# Substitutions in an antibody Fv against a bacterial HTH cro/C1-type protein

The target was a bacterial HTH cro/C1-type domain-containing protein.

Target sequence: MKNSIKVERARHDLTQEALAERLGVSRQTINSMEKGKYVPSTVLALKLADVFGVGVEALFALEESDWQKG

Starting Fv, numbered sequentially along each chain: VH: EVQLVQSGAEVKKPGESLKISCKGSGYTSTRVFIGWVRQMPGKGLEWMGIIHFYHGDTRYSPSFQGQVTISADKSITTAYLQWSSLKASDTAMYYCARSVYFGYFEYWGQGTLVTVSS VL: DIVMTQTPLSSPVTLGQPASISCRSSQSLELPFGRTALSWLQQRPGQPPRLLIYDASNRASGVPDRFSGSGAGTDFTLKISRVEAEDVGVYYCMQSLKIPFTFGGGTKVEIK

All structures and binding effects described here were inferred by computation, and none was measured.

## The CDR3 loops and light CDR1

Trial 1, heavy F102P in CDR3, was predicted to bind more weakly than its parent, the starting design. The phenylalanine had rested against target R11, H12 and G53, with a hydrogen bond between its backbone and that of G53. Proline kept only the H12 contact, and heavy R31 and F33 also lost touch with target G53. Proline has no amide hydrogen and restricts the backbone, which may explain the loss. The parent was kept.

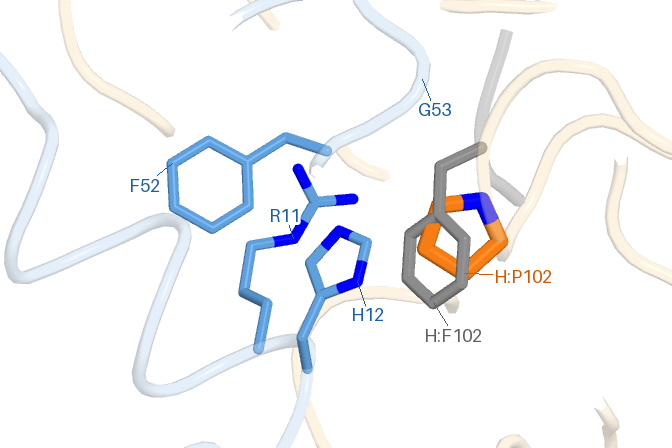
Heavy F102P is shown with the old side chain in gray, the new one in orange, and target R11, H12, F52 and G53 in blue. Each close-up shows one of several predicted models, with close polar atoms joined by dashes; the description keeps to bonds found in a majority of the models.

Trial 2, light F33I/S96Y, came out behind in the prediction. Light F33, in CDR1, had spanned target K2, N3 and the stretch from A58 to A61, whereas isoleucine reached only A58. Light position 96 bonded to target R11 through its backbone with either side chain. The reduced packing at position 33 seemed the likelier cause, although the trial did not separate the substitutions. Neither was retained.

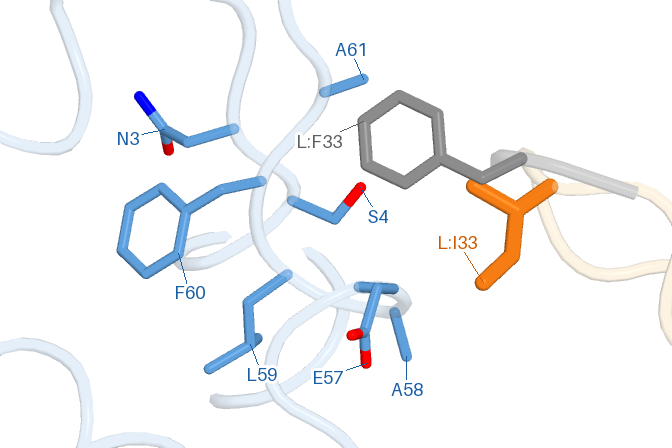
Light F33I is shown beside target N3, S4 and E57 through A61.

In trial 3, heavy T30E/F102Q left predicted binding about the same. Heavy T30 had only grazed target D50, and glutamate made no lasting contact. Glutamine at heavy 102 gave up the ring's packing but preserved the backbone hydrogen bond with target G53. Elsewhere, heavy R31 and H52 gained polar contacts with target D50, while heavy D57 lost its salt bridge to target R22. Gains and losses may have balanced, and the parent stayed.

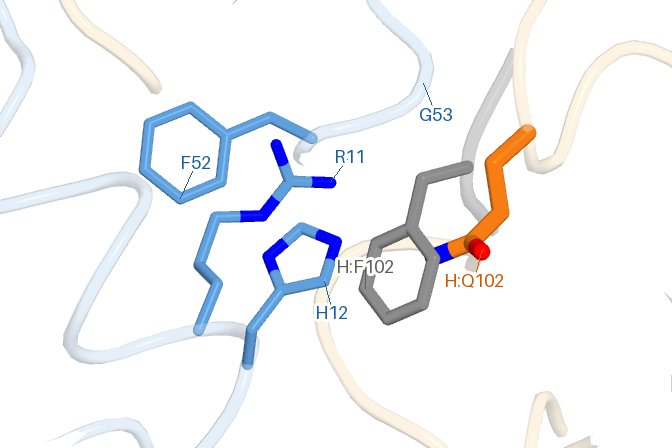
Heavy F102Q appears with target R11, H12, F52 and G53.

Trial 4, light I99Y in CDR3, was predicted to bind more tightly. Isoleucine had touched target H12 alone, while tyrosine covered both H12 and D13. Salt bridges also formed from heavy R59 to target D13 and from heavy R31 to target D50, as some contacts around target G53 and V54 lapsed. A longer aromatic side chain with a polar tip plausibly suited this polar end of a helix. The variant became the parent.

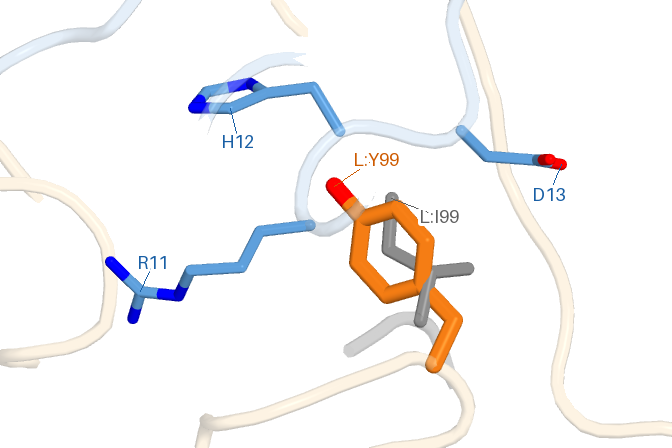
Light I99Y is drawn next to target R11, H12 and D13.

## The heavy chain loops and light position 35

Trial 5 combined heavy H55Y with light R35Y and was computed to be favorable. At heavy 55, in CDR2, tyrosine lay against target R22 as histidine had. Light R35 had formed a salt bridge with target E8 but also sat near the positive R11. Tyrosine lost both interactions, stayed against target A58 and added E57. Relief of repulsion or broader packing could have helped, but neither substitution could be credited alone. Both were carried forward.

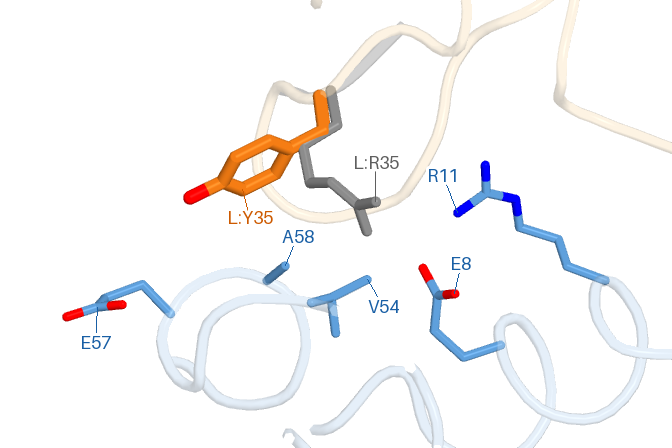
Light R35Y is shown among target E8, R11, V54, E57 and A58.

Predicted binding held level in trial 6, heavy R31S/V100I. Serine replaced the arginine's salt bridge to target D50 with a hydrogen bond to that residue's backbone, and heavy T30 gained a hydrogen bond to D50 too. Isoleucine at heavy 100, like valine, only brushed target G53. The new polar contacts may have stood in for the old one. The parent was unchanged.

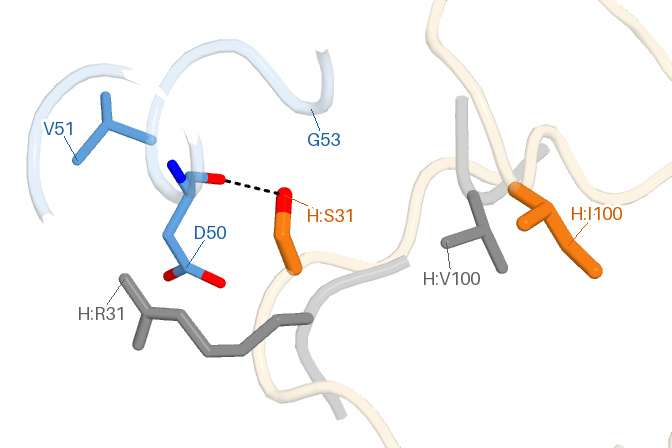
Heavy R31S/V100I is shown with target D50, V51 and G53.

Trial 7, heavy Y101R, was computed to be roughly neutral and was not adopted. This CDR3 tyrosine had leaned on target V54 and hydrogen-bonded to the backbone of G55. Arginine merely skimmed target G53 through G55, suggesting that the tyrosine's contacts added little net benefit.

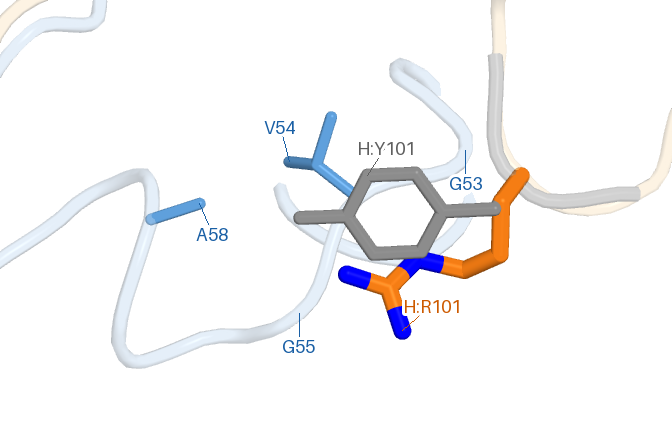
Heavy Y101R appears beside target G53, V54, G55 and A58.

Heavy F33T/D57E, trial 8, was computed to be unfavorable. Heavy F33, in CDR1, had lain against target H12, and the smaller threonine found no stable contact. At heavy 57, glutamate maintained the aspartate's salt bridge with target R22. Removing the ring from H12 was the more evident explanation, though a cost from the longer acid could not be excluded. The pair was dropped.

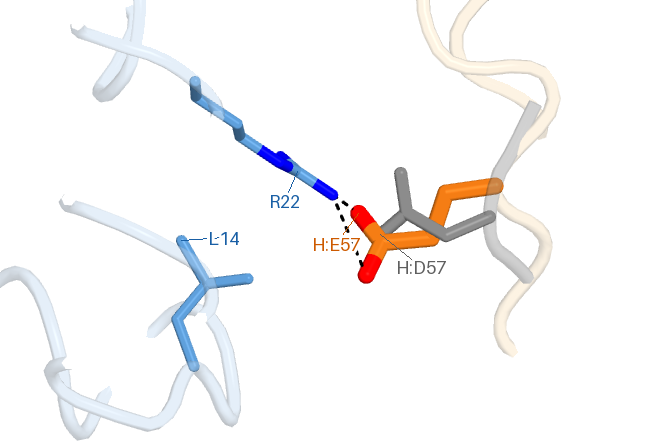
Heavy D57E is drawn with target L14 and R22.

Trial 9, heavy Y101K, came out about even with the parent in the prediction. Lysine lost the tyrosine's contacts with target V54 and G55 and only just reached G53. As with arginine, a flexible positive side chain seemed tolerated here without offering an advantage, and tyrosine remained.

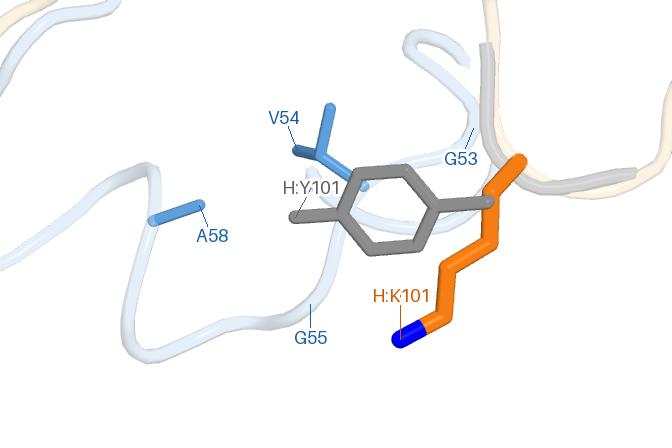
Heavy Y101K is shown near target G53, V54, G55 and A58.

## Light CDR1 and its surroundings

In trial 10, light F33L was predicted to bind much more weakly. Leucine still touched target A58 through A61, but no longer reached K2 and N3. Hydrophobic character alone was apparently insufficient, and the flat phenyl ring probably fitted better between these two segments of the target. The parent stood.

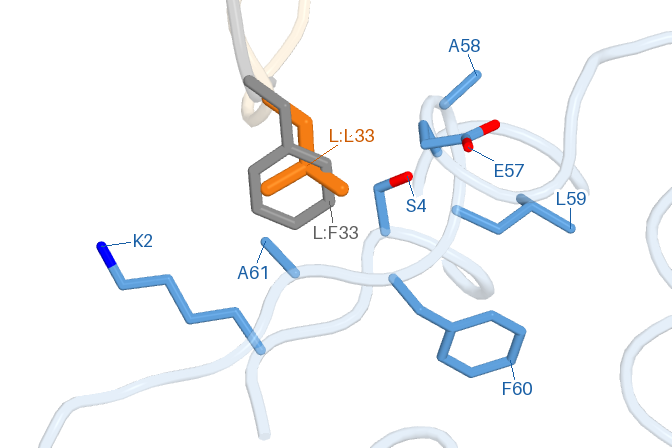
Light F33L appears with target K2, S4 and E57 through A61.

Trial 11, light F33A, came out far behind in the prediction and was discarded. Of the surface that phenylalanine had covered, alanine retained only target A58, and heavy F102 also stopped packing against target G53. A methyl group presumably left most of the ring's site unfilled.

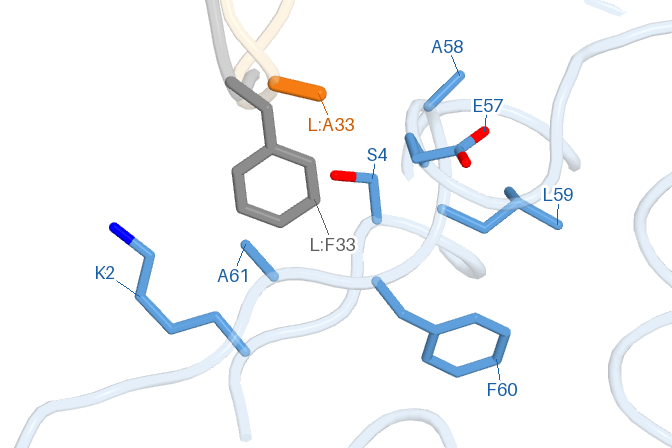
Light F33A is drawn against target K2, S4 and E57 through A61.

Light Y35R/L97F, in trial 12, made little difference to predicted binding. Restoring arginine brought back the salt bridge to target E8 and the proximity to R11, at the expense of packing against E57. Light F97 hydrogen-bonded through its backbone to target R11, which leucine had hardly touched. The substitutions might have offset each other or each mattered little, so the source of the gain in trial 5 remained open. Neither was kept.

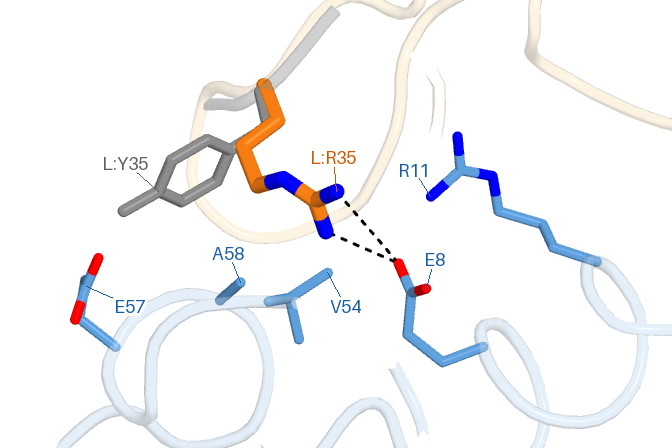
Light Y35R is shown with target E8, R11, V54, E57 and A58.

Trial 13, light L31W/A37Q, was computed to be strongly unfavorable. Tryptophan extended the leucine's contact with target R11 to V7 and E8, including a hydrogen bond to E8. Glutamine bonded to R11, which alanine had scarcely reached. However, packing was lost between light Y99 and target H12, heavy R59 and target D13, and heavy F102 and target G53. The added bulk may have displaced the target from more useful contacts. The parent was retained.

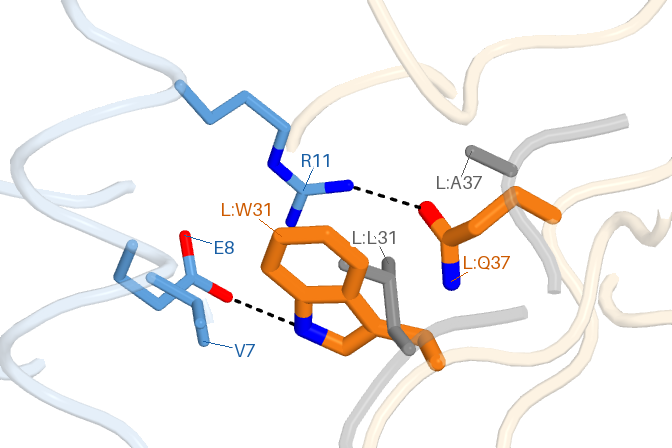
Light L31W/A37Q appears beside target V7, E8 and R11.

## Heavy CDR1 and CDR3

For trial 14, heavy R31N, the prediction was essentially unchanged. Asparagine gave up the packing and salt bridge with target D50, remaining only at the fringe of D50 and G53. Together with the serine in trial 6, this suggested that the charge pair was dispensable, as exposed salt bridges often are. Arginine stayed in the parent.

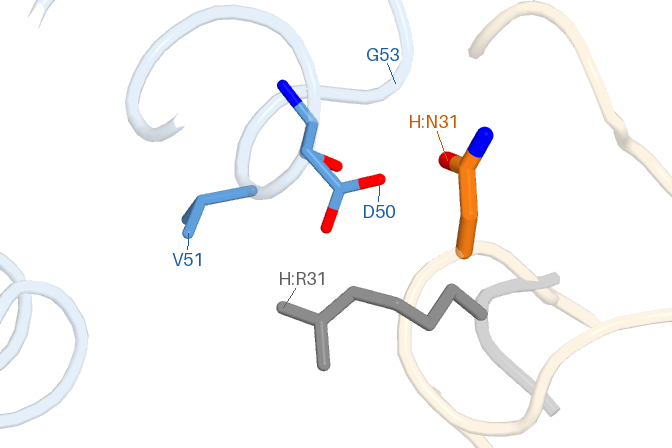
Heavy R31N is shown near target D50, V51 and G53.

Heavy V100T was predicted to bind far more weakly in trial 15 and was set aside. Both residues made only marginal contact with target G53, so the contacts did not explain the result. Since isoleucine had been tolerated in trial 6, one possibility was that the loop needed a nonpolar side chain here to hold its shape.

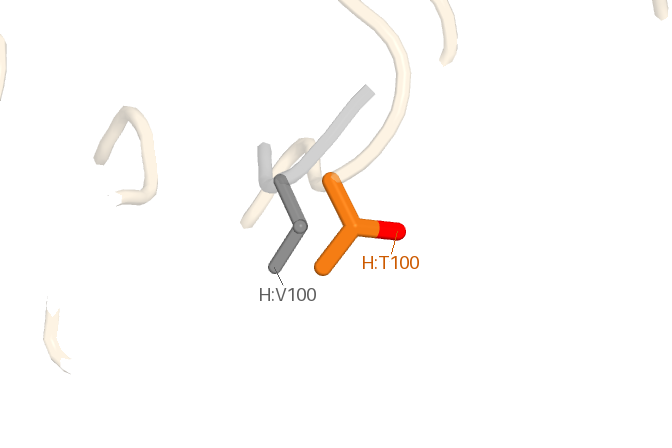
Heavy V100T is shown with no target residue close enough to be drawn.

Trial 16, heavy F102N, fell far behind the parent in the prediction. Asparagine preserved the backbone hydrogen bond with target G53 but lost the ring's packing against R11, H12 and G53. That loss was probably not the whole explanation, because glutamine had been tolerated in trial 3. Glutamine's extra length, its accompanying substitution or the earlier parent could have made the difference. Phenylalanine was kept.

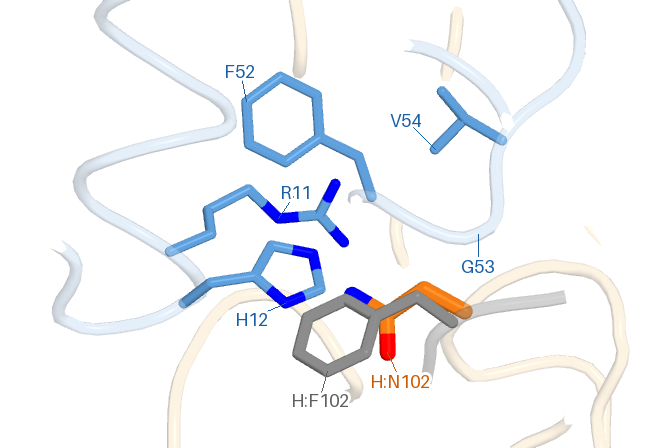
Heavy F102N is drawn with target R11, H12 and F52 through V54.

## Light CDR1 and CDR3

In trial 17, light F33N was computed to be highly unfavorable. Asparagine touched target A58 and hydrogen-bonded to its backbone, but left the rest of the phenylalanine's site. Light P32 also lost target S4, light Y35 lost target E57, and heavy F102 lost its packing against target G53. The new bond apparently could not replace broad aromatic contact, and the parent remained.

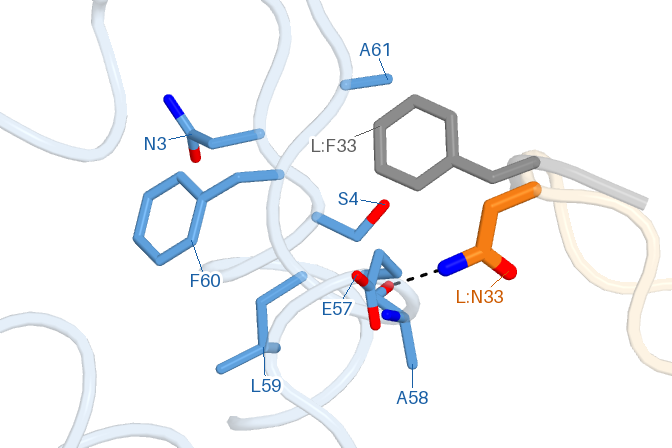
Light F33N appears next to target N3, S4 and E57 through A61.

Trial 18, light F101W in CDR3, came out ahead in the prediction and was carried forward. Neither ring made sustained contact with the target, and the only change elsewhere was that heavy R31 stopped packing against target D50. The contacts therefore did not account for the gain. An indirect effect on loop support or on the pairing of the heavy and light chains was conceivable.

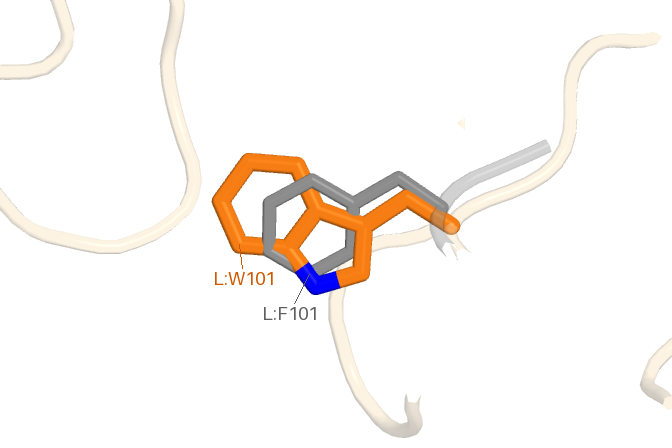
Light F101W is shown without target residues, as none lies near enough to draw.

## The whole interface

The best design carried heavy H55Y and light R35Y/I99Y/F101W. It was predicted to bind far more tightly than the starting Fv, and its interface was modelled with confidence.

Final sequences: VH: EVQLVQSGAEVKKPGESLKISCKGSGYTSTRVFIGWVRQMPGKGLEWMGIIHFYYGDTRYSPSFQGQVTISADKSITTAYLQWSSLKASDTAMYYCARSVYFGYFEYWGQGTLVTVSS VL: DIVMTQTPLSSPVTLGQPASISCRSSQSLELPFGYTALSWLQQRPGQPPRLLIYDASNRASGVPDRFSGSGAGTDFTLKISRVEAEDVGVYYCMQSLKYPWTFGGGTKVEIK

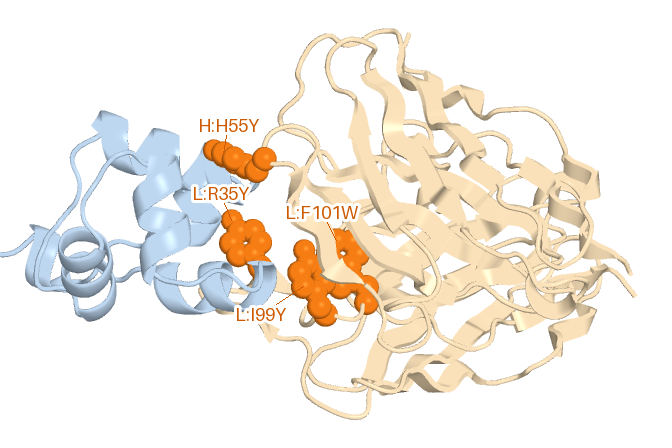
The final complex is shown with the target in pale blue, the binder in pale orange and the side chains that differ from the start as orange spheres.

The predictions favored aromatic packing, most clearly phenylalanine at light 33, lying between target K2 to S4 and A58 to A61. Around target H12 and D13 they favored tyrosine at light 99 and, on less clear evidence, phenylalanine at heavy 33 and 102, with the backbone of the latter bonded to target G53. Tyrosines at heavy 55 and light 35, facing target R22 and E57 to A58 respectively, were favored as a pair. Positions with little direct contact mattered too, with a nonpolar side chain preferred at heavy 100 and tryptophan at light 101.

Salt bridges from heavy D57 to target R22 and from heavy R59 to target D13 were present in the final model, but their value was never isolated. Heavy 31 and 101 tolerated the polar replacements tried. The predictions argued against aliphatic or small polar residues at light 33, proline or asparagine at heavy 102, threonine at heavy 100, and enlarging light 31 and 37 together, even where such changes created new hydrogen bonds.